# Designing a minibinder against a Moraxella antidote protein

The target is a putative addiction module antidote protein from Moraxella, possibly a single domain of it. The binder is a helical miniprotein of 78 residues.

Target sequence: MKTPTEFNVFDYFDTDDEILDYLNDCYNDADERLFVSAIGHLMKKKGVAEVSRLTGLNRESLYKTINGTTSPSWDTMMRILKALDIGFTIKFNQHDACHAYNA

Starting binder: KRRIRRRLLRLLEFLVLNDPKMVEKAEEFAEMMTSAESKEELEKAIELGRELAKALSPDEAREFMRAFIFLLEEAEEQ

Predicted starting complex, target first:
């Protein structure tokens, strides 16, 4: 039984595509806290103990990331993403200069 | 239409990050948004959404309320 005081956006998505769309939306938002918060929500759904085991990071350290107490290092974030089976592709942001080269 | 709901959920997360005591209201709003299929259910969410919008900046509140109106109009079409 979950307490009613917890809000996890991923309780409201039905498909992996919706989860990925939301993650991309957060990553592209100007507020960098949104992506970190989204990753925190996914860690809670997978299970913090399981993520701790997969990453080698202790649970206290993971909760600091989940709660926004500290900004995670790049190494920490990459370990967490790997444990969640999340990858990303580097690309240039969309802008007219790229399309102009094809004109 | 599911994209608009996703946008509202992201704004709710942003709101909770800025004002953690609003967590219960954000959860209630999200439950109503994701389960509501009628105008009456969405109208009940309007009162809650107005309270949530007070915790947002003016630009964020406008984006939030515009997405709300869109979902309300969608419910009227059904």
């Amino acid at each position: 039984m979950k307490t009613p005081t917890e809000f996890n956006v991923f309780d409201y998505f039905d498909t992996d595509d919706e989860i990925l769309d939301y993650l991309n939306d957060c990553y592209n938002d100007a507020d960098e806290r949104l992506f970190v918060s989204a990753i925190g929500h996914l860690m809670k759904k997978k299970g913090v103990a399981e993520v701790s085991r997969l990453t080698g990071l202790n649970r206290e350290s993971l909760y600091k990331t989940i709660n926004g107490t500290t900004s995670p290092s790049w190494d920490t974030m990459m370990r967490i993403l790997k444990a969640l089976d999340i990858g990303f592709t580097i690309k240039f942001n969309q802008h007219d200069a790229c399309h102009a080269y094809n004109a | 239409k599911r994209r608009i709901r996703r946008r509202l959920l992201r704004l709710l997360e942003f709101l909770v990050l800025n004002d953690p005591k609003m967590v219960e209201k954000a959860e209630e709003f999200a439950e109503m948004m994701t389960s509501a299929e009628s105008k009456e259910e969405l109208e009940k969410a309007i009162e809650l959404g107005r309270e949530l919008a007070k915790a947002l900046s003016p630009d964020e509140a406008r984006e939030f309320m515009r997405a709300f109106i869109f979902l309300l109009e969608e419910a009227e079409e059904q």

The target site combines aromatic and aliphatic residues (Phe7, Val9, Tyr12, Phe13, Tyr22, Leu34) with acidic ones (Glu18, Asp21, Asp25, Asp29, Asp31). The binder's first helix runs across this surface toward target Arg33, Ser37 and His41, while its second lies against target Thr5, Glu6, Phe7 and Tyr12.

All structures and binding effects described here come from a prediction model, not from laboratory measurement. Each round makes substitutions in the parent, the best design so far, and is compared with it.

## Round 1

E24G/E31S scores above the starting design and becomes the parent. Both substitutions shorten side chains on helix 2. Binder Gly24 gives up contact with target Thr5, and binder Ser31 only grazes target Tyr12, to which the glutamate donated or accepted a hydrogen bond. Binder Glu27 now bonds to Tyr12 instead, and binder Arg5 to its backbone. Shedding negative charge near an acidic target may also help.

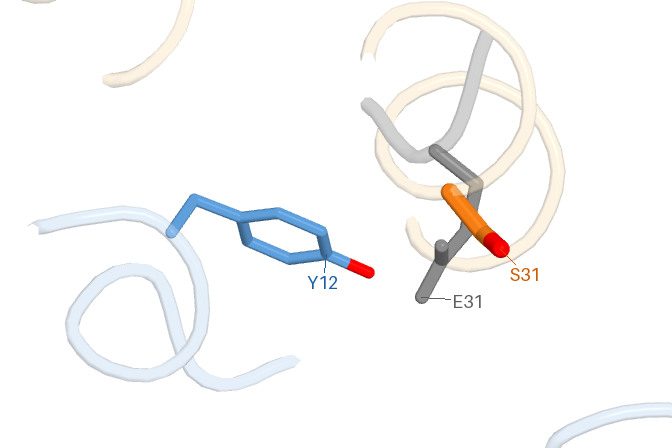
E31S beside target Tyr12, with the old side chain gray, the new one orange and target residues blue. Dashes in these pictures mark polar contacts in a single prediction; the text follows the consensus of the predictions, so the two can differ.

## Round 2

With R5K/E13S/F14L/E47S, predicted affinity is about the same, so the parent stays. Binder Ser13 trades hydrogen bonds to target Ser37 and His41 for one to Tyr22, and binder Leu14 adds contact with target Leu34. Binder Lys5 keeps the arginine's polar contacts, while position 47 is off the interface. Binder Arg10 loses its salt bridge to target Asp25, perhaps offsetting the gains.

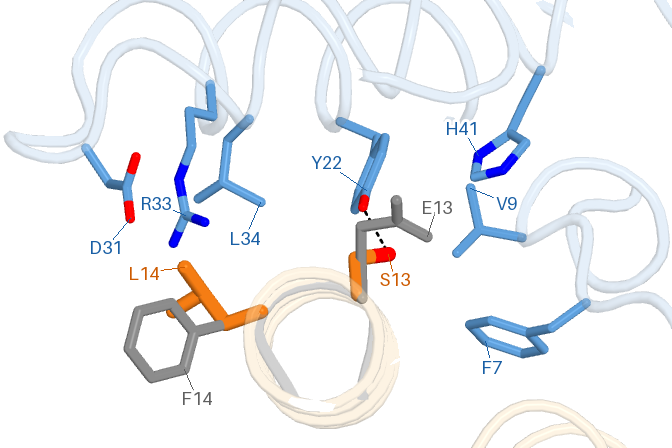
E13S/F14L with target Tyr22, Asp31, Leu34 and His41.

## Round 3

Predicted affinity decreases with L9M/E13D/E27F, which is discarded. Binder Met9 and Asp13 preserve the main contacts of their predecessors. Binder Phe27, however, cannot hydrogen-bond to target Tyr12 and makes little contact at all. That is a plausible cause, although binder Ser31 picks up a bond to Tyr12.

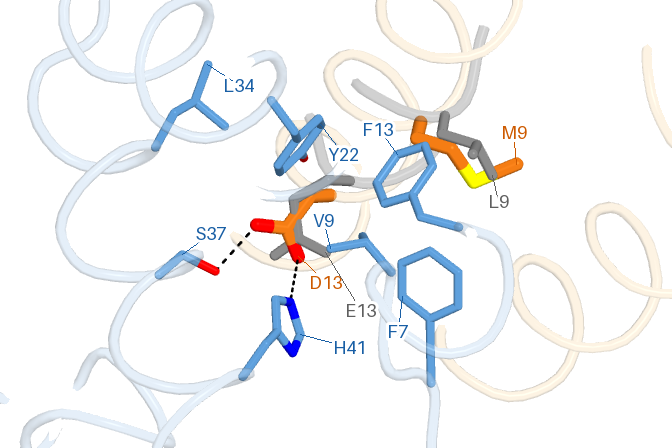
E13D/L9M near target Val9, Phe13, Ser37 and His41.

## Round 4

L12F/E13Y/A26T/E27L scores far below the parent. The model cannot place this binder reliably, so new contacts are unknown. In the parent, binder Leu12, Ala26 and Glu27 all touch target Phe7, and changing them together may spoil the fit around its ring.

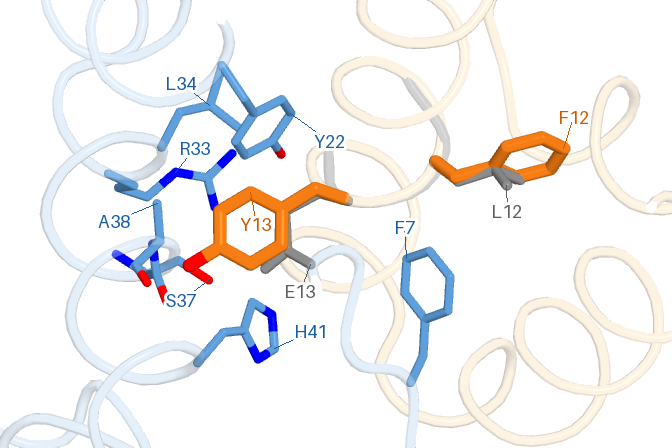
E13Y/L12F laid onto the parent's pose, near target Phe7, Ser37 and His41.

## Round 5

For R2Y/L12F/N18L/E27A, predicted affinity is much lower, again without a trustworthy binding geometry. Binder Leu18 and Ala27 lack the polar groups that bonded to target Arg33 and Tyr12. L12F recurs, making it a suspect, but both variants also strip the charge from binder position 27.

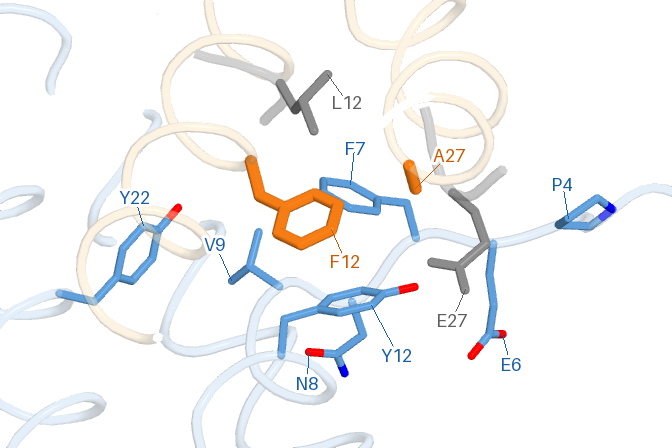
E27A/L12F laid onto the parent's pose, near target Phe7 and Tyr12.

## Round 6

V23A/E27D/S35Y makes the modelled interaction stronger, and all three substitutions carry forward. Binder Ala23 retains only its contact with target Glu6. Binder Asp27 keeps a hydrogen bond to target Tyr12 and adds a backbone one, despite lying near the like charge of target Asp11. Binder Tyr35 reaches Tyr12 where serine had no steady contact, and binder Ser31 settles against it too. Fuller enclosure of this ring probably helps, though no substitution is isolated.

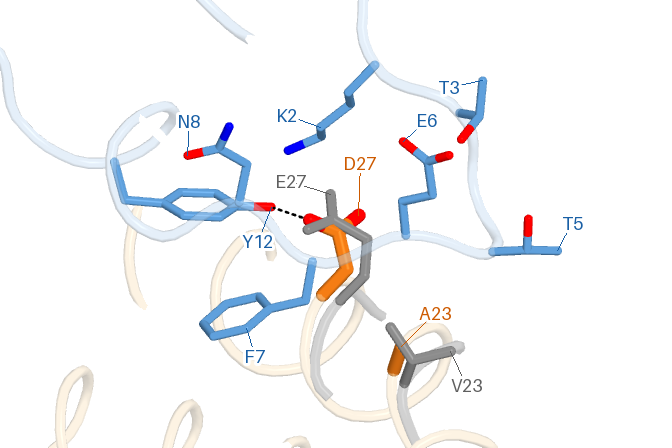
E27D/V23A beside target Thr5, Glu6, Phe7 and Tyr12.

## Round 7

Predicted affinity decreases sharply with R6Q/N18D/D27E/A30G. Neutral Gln6 on the binder forfeits salt bridges to target Asp21 and Asp25, while binder Glu27 and Gly30 loosen the hold on target Tyr12. These losses apparently outweigh a new salt bridge between binder Asp18 and target Arg33.

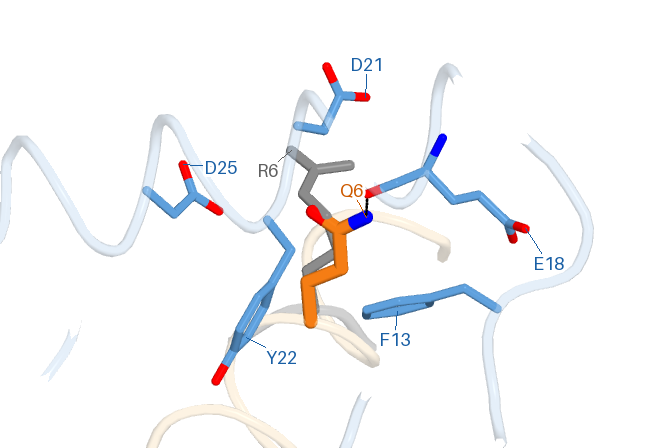
R6Q among target Phe13, Glu18, Asp21, Tyr22 and Asp25.

## Round 8

R2Y/F14V/V16F/S31N gives a much weaker modelled interaction. Binder Tyr2 gains contact with target Glu18, and binder Val14 shifts from target Asp31 to Leu34. The larger Phe16 and Asn31 of the binder only skim target Phe7 and Tyr12, against which their predecessors rested. Extra bulk evidently need not improve packing.

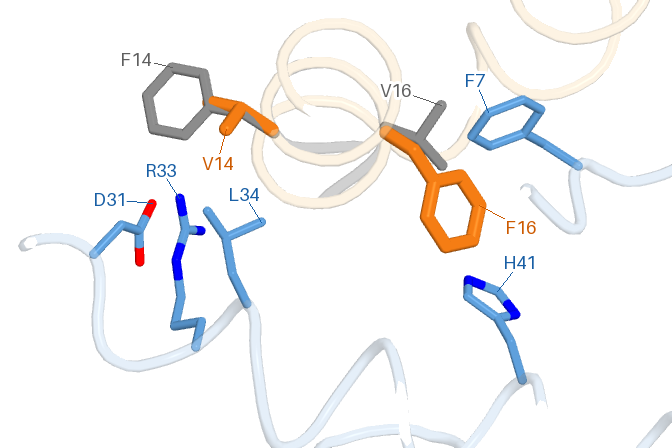
F14V/V16F near target Phe7, Asp31, Leu34 and His41.

## Round 9

R5K/L12A scores below the parent. Binder Lys5 still bonds to the backbone of target Tyr12 but lacks the salt bridge to Glu18. Binder Ala12 still touches target Phe7, with less nonpolar surface to offer. Since R5K was tolerated within round 2, the alanine is the likelier culprit.

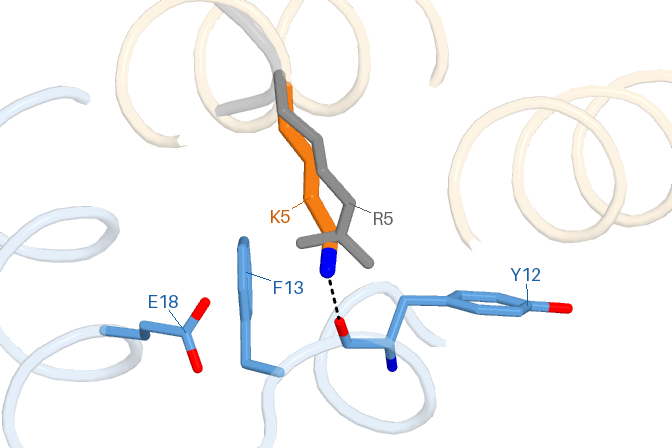
R5K beside target Tyr12, Phe13 and Glu18.

## Round 10

With L17H/A30V/S31I/T34N, predicted affinity is far lower, and no dependable complex emerges. In the parent, binder Leu17 lies against target Arg33 and Ser37, and the other three positions line target Tyr12. Branched side chains at binder positions 30 and 31 may crowd that ring.

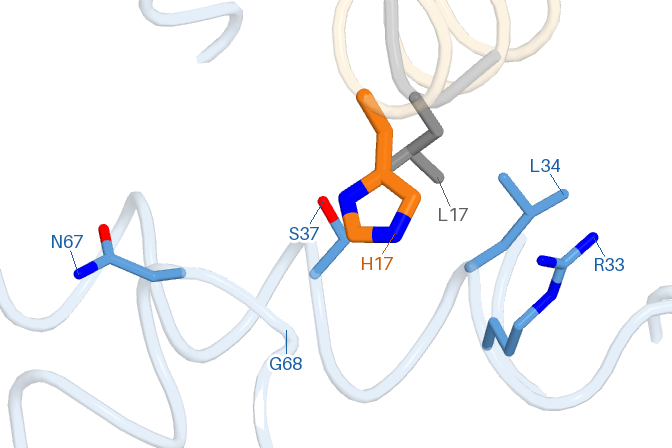
L17H near target Arg33, Leu34 and Ser37.

## Round 11

The modelled interaction gets much weaker with L9V/A26D, whose placement on the target is uncertain. Valine shortens the binder side chain that reached target Val9 and Phe13, and aspartate puts a charge where binder Ala26 met target Phe7. Either could disrupt this nonpolar patch.

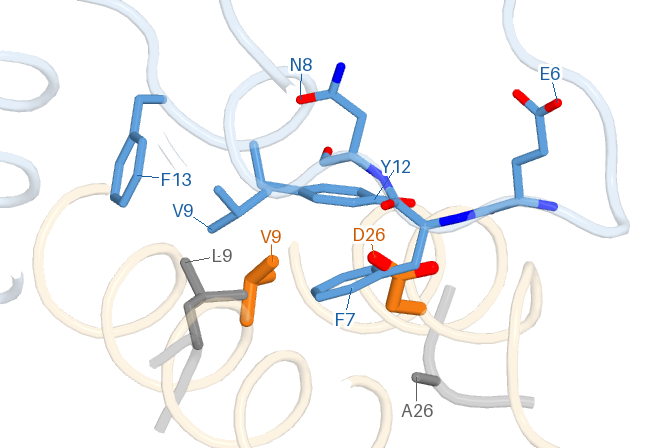
L9V/A26D laid onto the parent's pose, near target Phe7, Val9 and Phe13.

## Round 12

L9F/R10Y/E13R/F14H scores far below the parent. Binder Tyr10 replaces salt bridges to target Asp25 and Asp29 with a hydrogen bond to Asp29, and binder Phe9 exchanges target Val9 for Tyr12. Binder Arg13 and His14 bond to the target's Phe7 backbone and Asp31, respectively. New hydrogen bonds seem not to compensate for the lost charge pairing and altered packing.

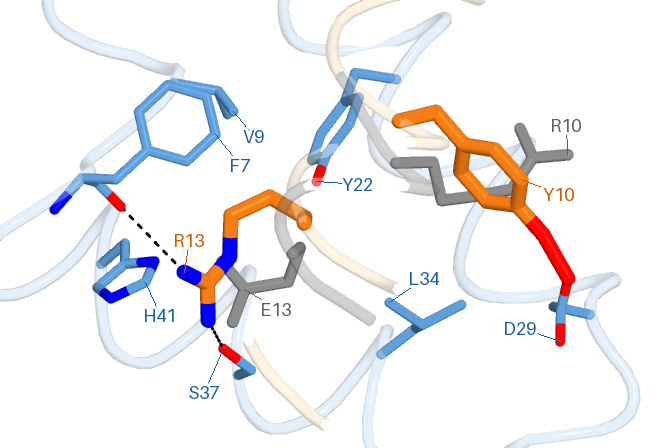
R10Y/E13R with target Phe7, Tyr22, Asp29, Ser37 and His41.

## Round 13

Predicted affinity is much lower for R6L/L9I/A23N/A30Y. Binder Leu6 retains the packing of arginine but neither salt bridge, echoing round 7. Binder Ile9 and Asn23 add contacts, and binder Tyr30 still meets target Tyr12. Yet binder Asp27 loses its backbone bond to Tyr12 and binder Ser31 loses touch with it, suggesting that the bulky Tyr30 disturbs its neighbours.

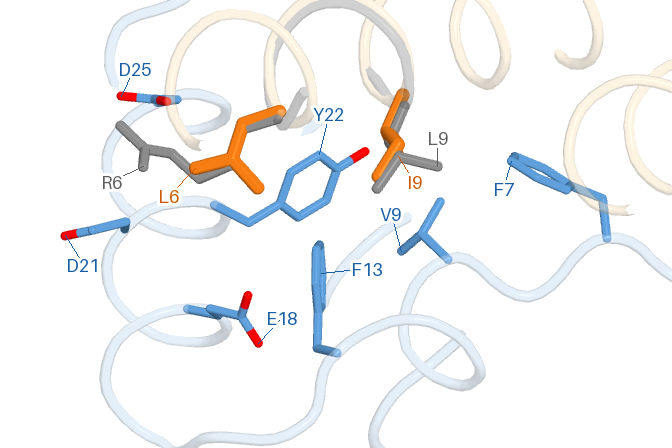
R6L/L9I near target Val9, Phe13, Asp21, Tyr22 and Asp25.

## Round 14

L12Q/A26G lowers predicted affinity greatly and leaves the binder without a reliable position. Both original side chains touch target Phe7. Glutamine is polar, while glycine removes a methyl group and tends to destabilize helices, so both may erode the ring's nonpolar seat.

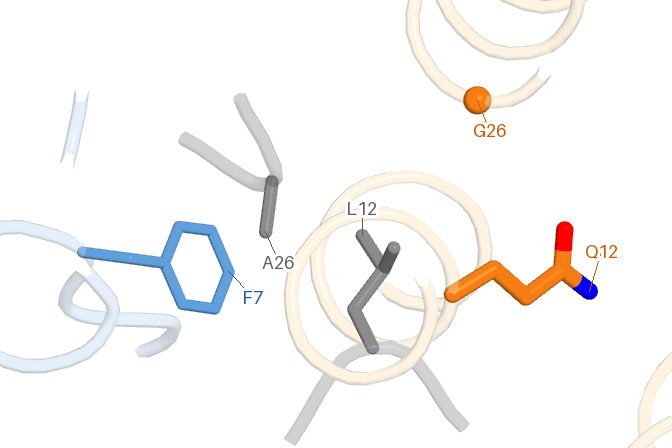
L12Q/A26G around target Phe7.

## Round 15

E13S/F14L/S38T scores level with the parent, which is retained. As in round 2, binder Ser13 bonds to target Tyr22 and binder Leu14 reaches target Leu34, while binder Arg10 lets go of target Asp25. Binder Thr38 sits in a loop with no steady target contact.

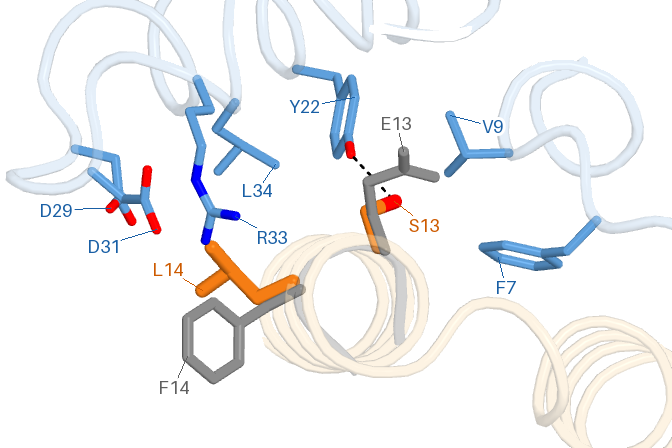
E13S/F14L near target Tyr22, Asp31 and Leu34.

## Round 16

With R5K/E13S/F14L/M65R, predicted affinity increases, giving a new parent. Binder Ser13 and Leu14 behave as before, binder Lys5 keeps the salt bridge to target Glu18, and binder Leu9 gains target Phe7. Binder Arg65, on helix 4, has no steady target contact. Its charge might favor an acidic partner from a distance, but the contacts do not clearly explain why this combination outperforms its close relatives.

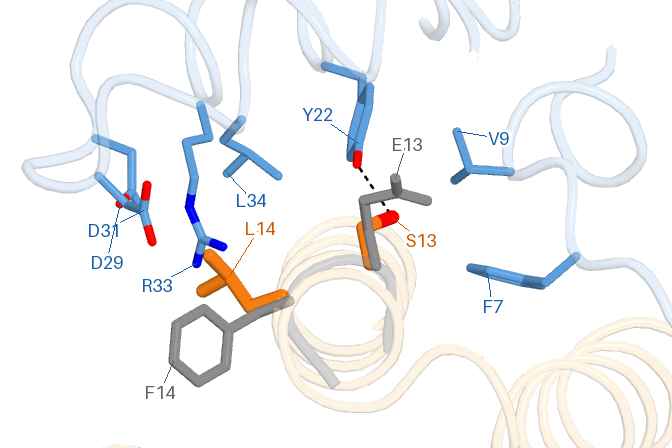
E13S/F14L with target Phe7, Tyr22, Asp31 and Leu34.

## Round 17

The modelled interaction gets weaker with L12A/I69G/E73R. Binder Ala12 still touches target Phe7, but binder Leu9 loses Phe7 and Tyr12, and binder Lys5 loses target Glu18. The other two substitutions lie off the interface, although glycine could destabilize helix 4.

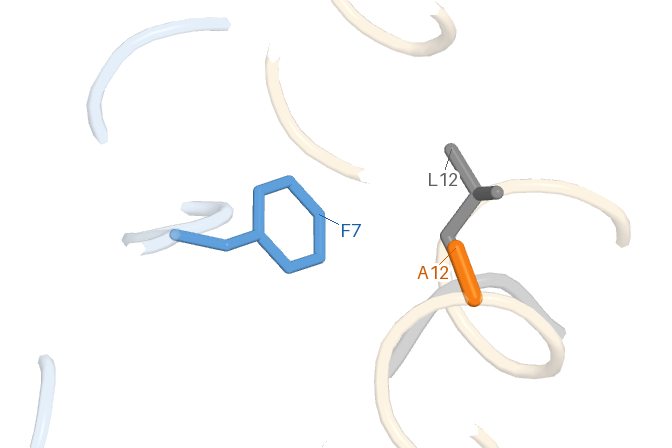
L12A beside target Phe7.

## Round 18

L12A/K21E scores far below the parent. Binder Leu9 and Lys5 lose the same contacts as in round 17, suggesting that Leu12 supports the fit of helix 1. Binder Glu21 has no steady target contact, so the contacts leave the larger drop unexplained; added negative charge may contribute.

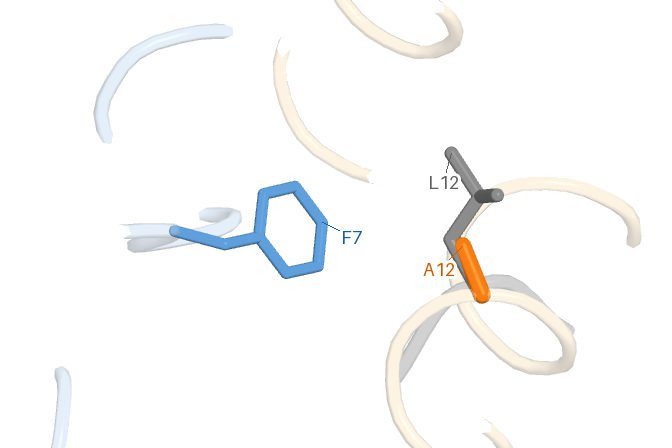
L12A next to target Phe7.

## The final design

The round 16 design is the best overall. It carries R5K/E13S/F14L/V23A/E24G/E27D/E31S/S35Y/M65R, has a confidently modelled interface, and scores far above the start.

Final binder: KRRIKRRLLRLLSLLVLNDPKMAGKADEFASMMTYAESKEELEKAIELGRELAKALSPDEAREFRRAFIFLLEEAEEQ

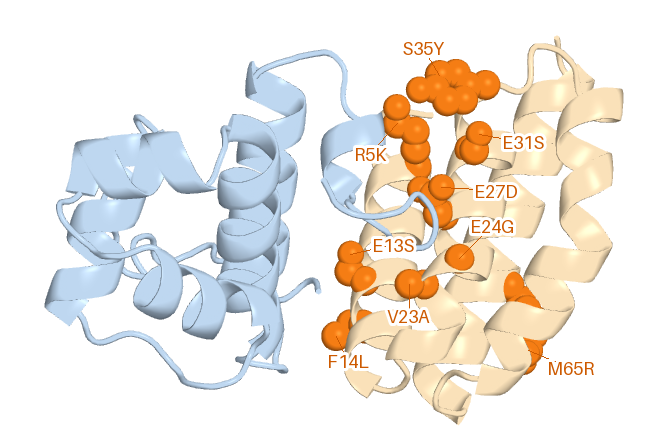
The final complex, with the target pale blue, the binder pale orange and side chains that differ from the start as orange spheres.

## What this target wants

Substitutions always came in groups, so these preferences are inferences. The predictions favor a close nonpolar fit around target Phe7, supplied by binder Leu9, Leu12, Val16 and Ala26. Every variant altering one of these scored lower. Around target Tyr12, they favor a hydrogen-bonding Asp27 on the binder, compact Ala30, Ser31 and Thr34, and an aromatic Tyr35.

The target's acidic patch appears to suit arginine at binder positions 6 and 10, with lysine or arginine at 5. Binder Leu17 and Asn18 hold the edge at target Arg33, while positions 13 and 14 accept either the original glutamate and phenylalanine or serine and leucine.

The predictions argue against neutralizing the two arginines, resizing or adding polarity to the side chains around target Phe7, and replacing binder Ala30 with glycine or anything bulkier.